Q: The target is a response regulator from a Nitrospirota bacterium.

Target sequence: MPWHRSCSSDCMMQGENVKRRSPTNALVIDAHSDIREVLSDMLRHEGYRVKAVGSGAEGLRQVMQDHYEVALLDIRLPDLDGPSVLRVMRELDPSLPIIVLTGYATVENTMKTRVKSAFAHLTKPYNQEEIKTILRRAVGVNRLAEKCEQVRSAAQRWQIG

Starting minibinder: MSDRRRRRRRLFEKAIRLMKIFASLTGGKDEDDPEDVLSAIEKRIKTAKSPPLRRLLIVLKDLLKELFKEEKEEKEEEKR

Predicted structure:
């Protein structure tokens, strides 16, 4: 059973370097202040350092100004086309896992195509445990991507020099 | 110290990514000069027929201006 989930994969995560990291920075982008408060409280309880903003423009500004390890993005934004915001965020930081939050009872095929670059999609109302599980997975993938980039950058330096 | 150099590198990388996004949205990649990129964005904003596209272009312009402003401030600090 544990070997089928690839114990070596889990061991590699555990064996790579279990270091204390600075607080995980999370960005929440949702137009509704009560939802921002609920999500922020949940994330802070899980140990995240949270910045929550109410518009797509401010969300993009935050990704420009700071480094985030995970983002929650409500696709319905008051100022910008949400899928376009997702695209720009992904281009600004390709390592940033973005979890899309939507209130759609049905998701049109064109919307699914436009948000394929998201790490995950959640439809409201969503379960807090589901969000916590997805967040842990997203942060884990981000940490692996960062380690791979560190190794690749070091190898590139030796080839250049 | 090394935080300042790391921050400048991140800002520079994000500026390059913003210019690539702008080129993708306007159908070209000819602009390498920041002033030319800003001029092209402003021209495209005036001719954009799609309100969502126009709003996105305005946001991209403002973000790029912020990056150029921060780069100028860092040069002044380095100079003293």
């Amino acid at each position: 059973m544990p070997w089928h989930r690839s114990c070596s994969s889990d061991c590699m995560m555990q064996g790579e370097n279990v270091k204390r990291r600075s607080p995980t920075n999370a960005l929440v982008i949702d137009a509704h202040s009560d939802i921002r408060e609920v999500l922020s409280d949940m994330l802070r309880h899980e140990g995240y350092r949270v910045k929550a903003v109410g518009s797509g423009a401010e969300g993009l500004r935050q990704v420009m100004q700071d480094h985030y390890e995970v983002a929650l993005l409500d696709i319905r934004l008051p100022d910008l086309d949400g899928p376009s915001v997702l695209r720009v965020m992904r281009e600004l930081d390709p390592s940033l896992p973005i979890i899309v939050l939507t209130g759609y009872a049905t998701v049109e095929n064109t919307m699914k195509t436009r948000v394929k670059s998201a790490f995950a999609h959640l439809t409201k109302p969503y379960n807090q445990e589901e969000i916590k599980t997805i967040l842990r997975r997203a942060v884990g993938v981000n940490r692996l991507a960062e380690k791979c980039e560190q190794v690749r950058s070091a190898a590139q330096r030796w080839q250049i020099g | 110290m090394s935080d300042r150099r790391r921050r400048r590198r991140r800002l520079f990388e994000k500026a390059i990514r913003l210019m690539k996004i702008f080129a993708s949205l306007t159908g070209g990649k000819d602009e390498d000069d920041p002033e030319d990129v800003l001029s092209a964005i402003e021209k495209r904003i005036k001719t954009a027929k799609s309100p969502p596209l126009r709003r996105l272009l305005i946001v991209l312009k403002d973000l790029l201006k912020e990056l150029f402003k921060e780069e100028k401030e860092e040069k002044e600090e380095e100079k003293r």

A: All structures and outcomes discussed here are computed predictions, not laboratory measurements.

Q: The first variant is L56F, in the binder's third helix, where the leucine rests against target V88. What happens?

A: Predicted binding is reduced, so the starting design remains the incumbent. The phenylalanine reaches target L80 and S84 as well as V88. Touching more residues need not mean fitting better, and the rigid ring may be the wrong shape here.

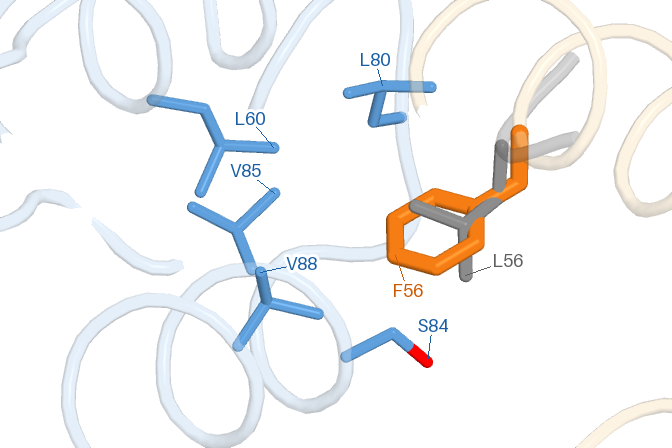
L56F beside target L60, L80, S84, V85 and V88, with the old side chain gray, the new one orange and target residues blue. Dashes in these pictures mark polar contacts in a single prediction; only those that persist from model to model count as bonds in the text.

Q: Next door, binder R55 only grazes target D79 and L80. What does R55I do?

A: It sharply reduces predicted binding, and the binder can no longer be placed reliably. Arginine's positive charge may matter near the acidic D79, even with so little direct contact.

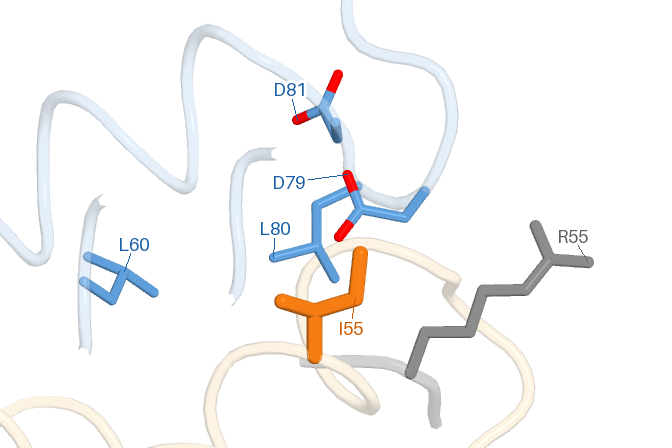
R55I overlaid on the earlier design's pose, with target L60, D79, L80 and D81.

Q: And R55F, replacing the same arginine with an aromatic ring?

A: Predicted binding is again greatly reduced, with no dependable pose. Two differently shaped hydrophobic residues fare alike, which suggests that the position needs arginine's charge or hydrogen bonding.

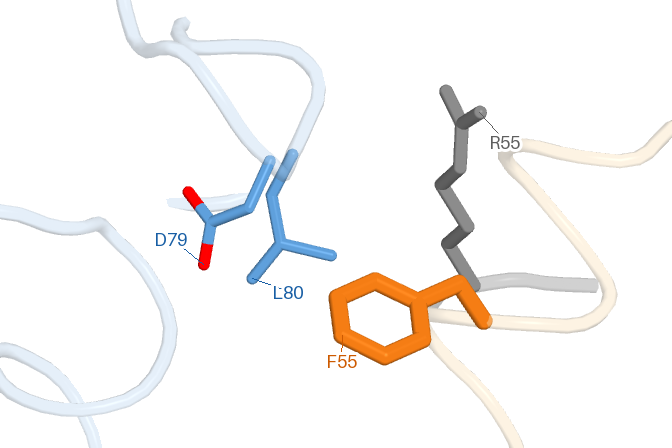
R55F with target D79 and L80.

Q: Binder V59, also in helix 3, sits against target A57 and L80. How does V59M fare?

A: There is a large reduction in predicted binding, and the arrangement of the complex becomes uncertain. Methionine is still hydrophobic, so its length is the likely problem in a space that suits compact valine.

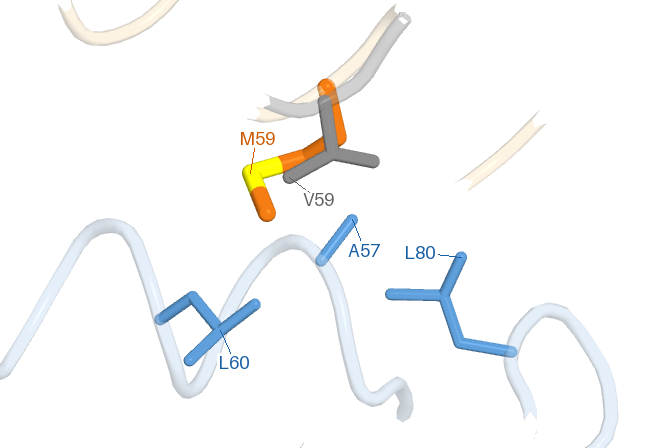
V59M with target A57, L60 and L80.

Q: What about L56E, at the binder leucine that meets target V88?

A: Predicted binding is severely reduced, and no trustworthy pose emerges. A carboxylate is probably costly to bury against this hydrophobic patch. The starting design is still the incumbent.

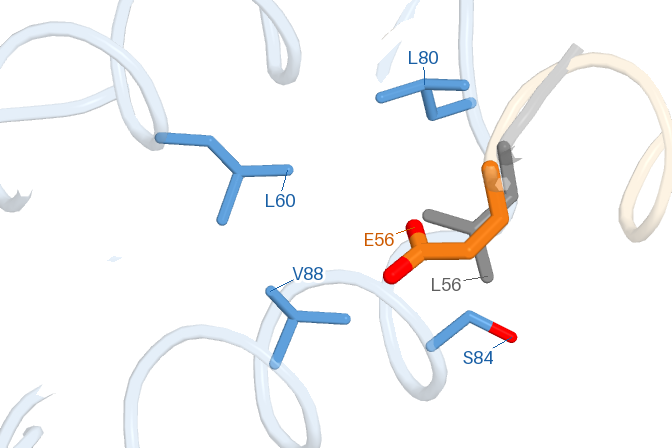
L56E overlaid on the earlier design's pose, with target L60, L80, S84 and V88.

Q: In helix 1, binder R10 has no consistent contact with the target. What comes of R10F?

A: Predicted binding is improved, and this variant becomes the incumbent. The ring lies against target Q65 and D66. Elsewhere, binder R7 and K14 gain hydrogen bonds to the backbones of target Q65 and L92, respectively, while binder L18 loses touch with L92. The phenylalanine seems to extend the interface and may shift how helix 1 sits.

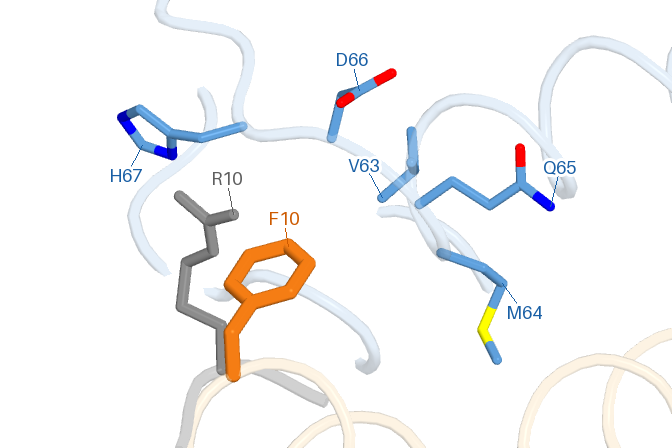
R10F with target V63, M64, Q65, D66 and H67.

Q: One turn along, binder K14 hydrogen-bonds to the backbones of target V63 and L92 and leans on M64. What does K14R change?

A: It improves predicted binding and is carried forward with R10F. Arginine keeps those contacts, adds packing against target L92 and D93, and forms a salt bridge with D93. Its broad guanidinium group probably lets it serve the backbone oxygens and the acidic side chain at once.

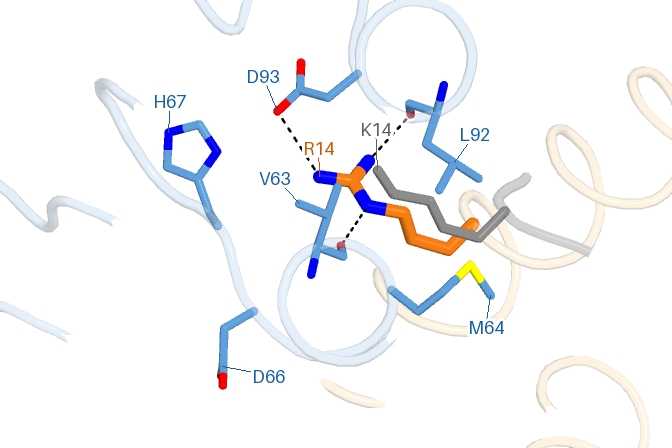
K14R with target V63, M64, D66, H67, L92 and D93.

Q: Binder R17, in the same helix, hydrogen-bonds to the backbone of target E91 and lies against L92 and P94. How does R17W compare?

A: Predicted binding is greatly reduced, so R17 stays. Tryptophan merely brushes target E91 and L92, and the hydrogen bond is gone. Binder R7 also loses a salt bridge with target D66, and binder L56 loses its packing against target V88. The bulky ring apparently cannot replace arginine's anchoring, and the disturbance spreads to both contacting helices.

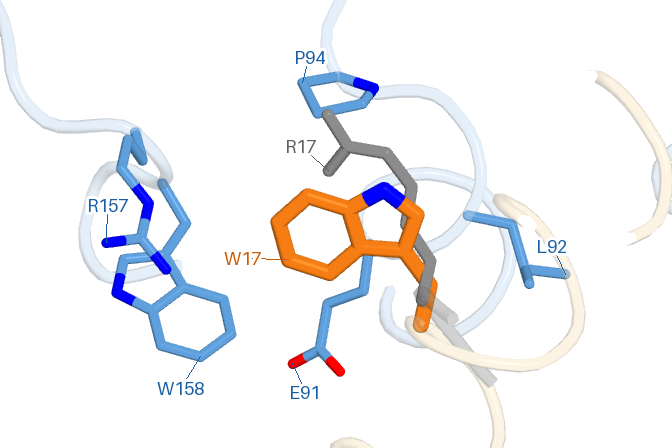
R17W with target E91, L92, P94, R157 and W158.

Q: Binder K79, at the end of helix 3, makes no lasting target contact. What about K79R?

A: Predicted binding is essentially unchanged, and the incumbent stands. The arginine finds no steady partner either, as might be expected of a conservative mutation away from the interface.

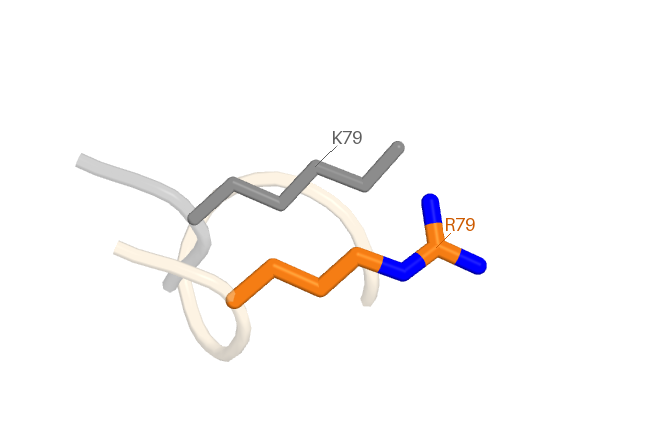
K79R, with no target residue near enough to draw.

Q: Back in helix 1, binder S24 now lightly touches target R87. What follows from S24R?

A: Predicted binding is improved, and S24R joins R10F and K14R in the incumbent. The arginine lies along target R87 and forms a salt bridge with target E91. This puts two positive charges close together, but the bridge and the packing seem to outweigh the repulsion.

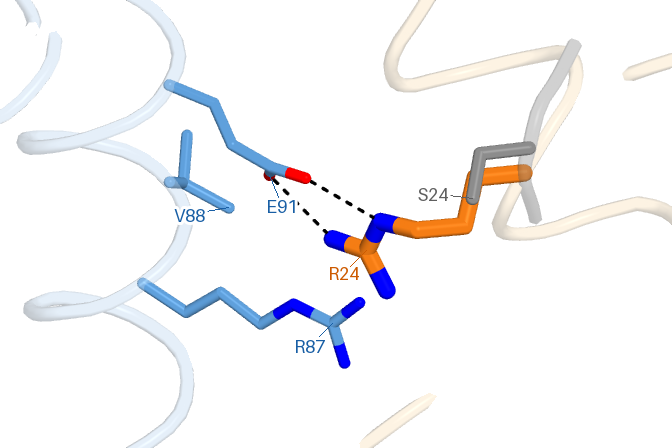
S24R with target R87, V88 and E91.

Q: The binder's terminal residue, R80, is in a loop with no stable target contact. Does R80Q matter?

A: It leaves predicted binding about the same and is not kept. Glutamine does not engage the target either, so this terminal charge appears to contribute little.

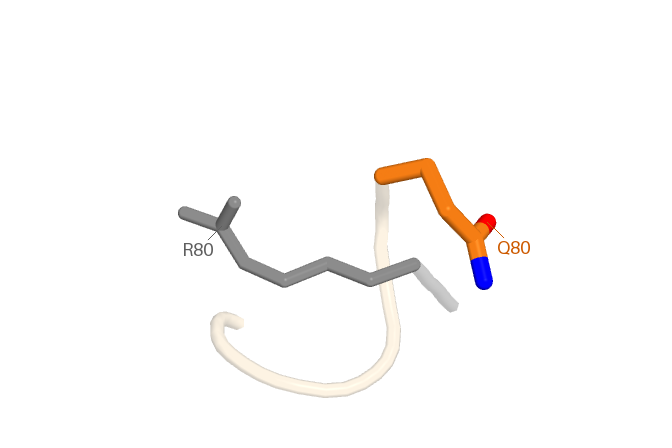
R80Q, with no target residue near enough to draw.

Q: In the incumbent, binder L56 rests against target L80 and V88. What does L56M give?

A: Predicted binding is effectively unchanged, so leucine stays. Methionine keeps those neighbours and also reaches target L60, S84 and V85, without evident benefit. A flexible hydrophobic chain seems to be tolerated here better than a rigid ring, and far better than a negative charge.

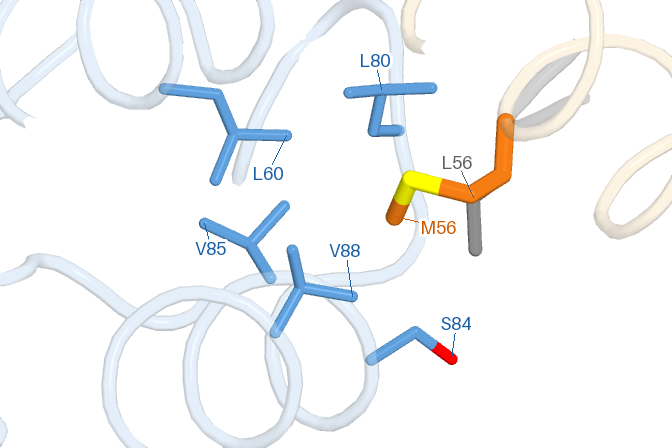
L56M with target L60, L80, S84, V85 and V88.

Q: Binder F10 now lies against target Q65, D66 and H67. What happens when F10Y adds a hydroxyl?

A: Predicted binding is reduced, and phenylalanine is retained. Tyrosine keeps the packing and adds hydrogen bonds to the backbones of target V63 and D66, so the contacts do not explain the loss. Possibly, stripping water from the hydroxyl costs more than those bonds return.

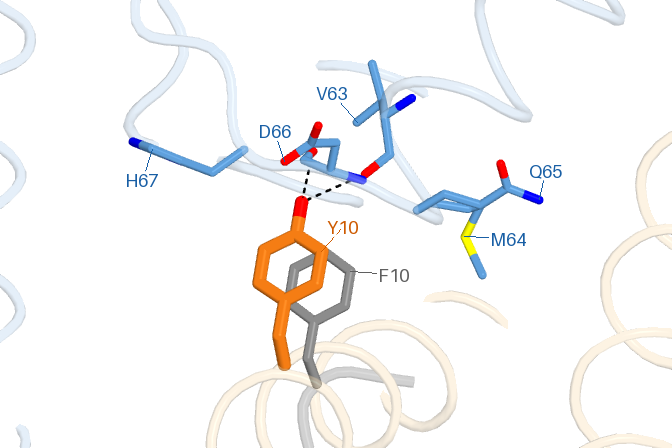
F10Y with target V63, M64, Q65, D66 and H67.

Q: Binder L25, in helix 1, has no regular contact with the target. How does L25D turn out?

A: Predicted binding is sharply reduced, with no reliable placement of the binder, and the mutation is dropped. Target contacts cannot account for this. The leucine may help hold the binder's own helices together, whereas aspartate is charged and a poor helix former.

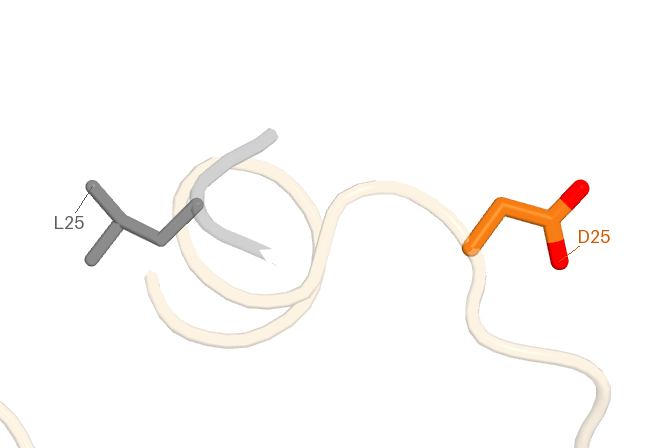
L25D overlaid on the earlier design's pose, with no target residue near enough to draw.

Q: Binder L60, in helix 3, makes only glancing contact with target V88 and the target's own L60. What about L60Y?

A: This greatly reduces predicted binding, so the incumbent holds. The pose becomes uncertain. A larger ring with a polar tip may crowd either the interface or the binder's core.

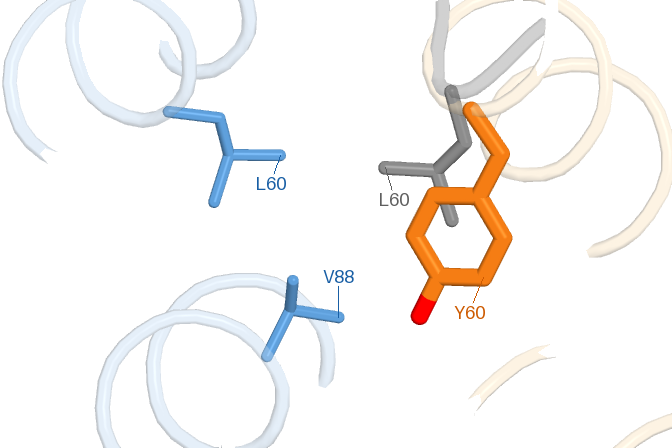
Binder mutation L60Y with target L60 and V88.

Q: Which design is best overall?

A: The incumbent carrying R10F, K14R and S24R, all in helix 1. Its predicted binding is greatly improved over the start, and its interface is modelled with confidence.

Final sequence: MSDRRRRRRFLFERAIRLMKIFARLTGGKDEDDPEDVLSAIEKRIKTAKSPPLRRLLIVLKDLLKELFKEEKEEKEEEKR

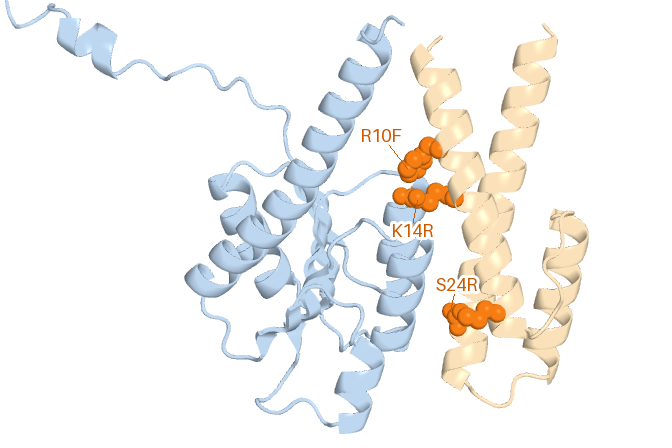
The whole final complex, with the target pale blue, the binder pale orange and the side chains that differ from the start as orange spheres.

Q: So what does this target want from a binder?

A: The predictions favor a hydrophobic centre bordered by polar anchors. Binder L18 and I21 in helix 1, with L56, V59, L63 and L67 in helix 3, cover the patch around target A57, L60, M64, L80, V88 and L92. Binder position 56 takes leucine or methionine, while 59 prefers compact valine to methionine.

Around that centre, they favor phenylalanine at binder position 10, against target Q65 to H67, and arginines at 14 and 24, bridging to target D93 and E91. Binder R7, R14, R17 and R55 hydrogen-bond to the target's backbone in the final model, and binder E66 pairs with target R61.

On the binder, the predictions argue against trading R17 or R55 for hydrophobic residues, putting aromatic rings at 56 or 60, adding a hydroxyl to F10, or placing acidic residues at 25 or 56. Faint or absent target contact does not make a position free to change, as binder L25, R55 and L60 suggest.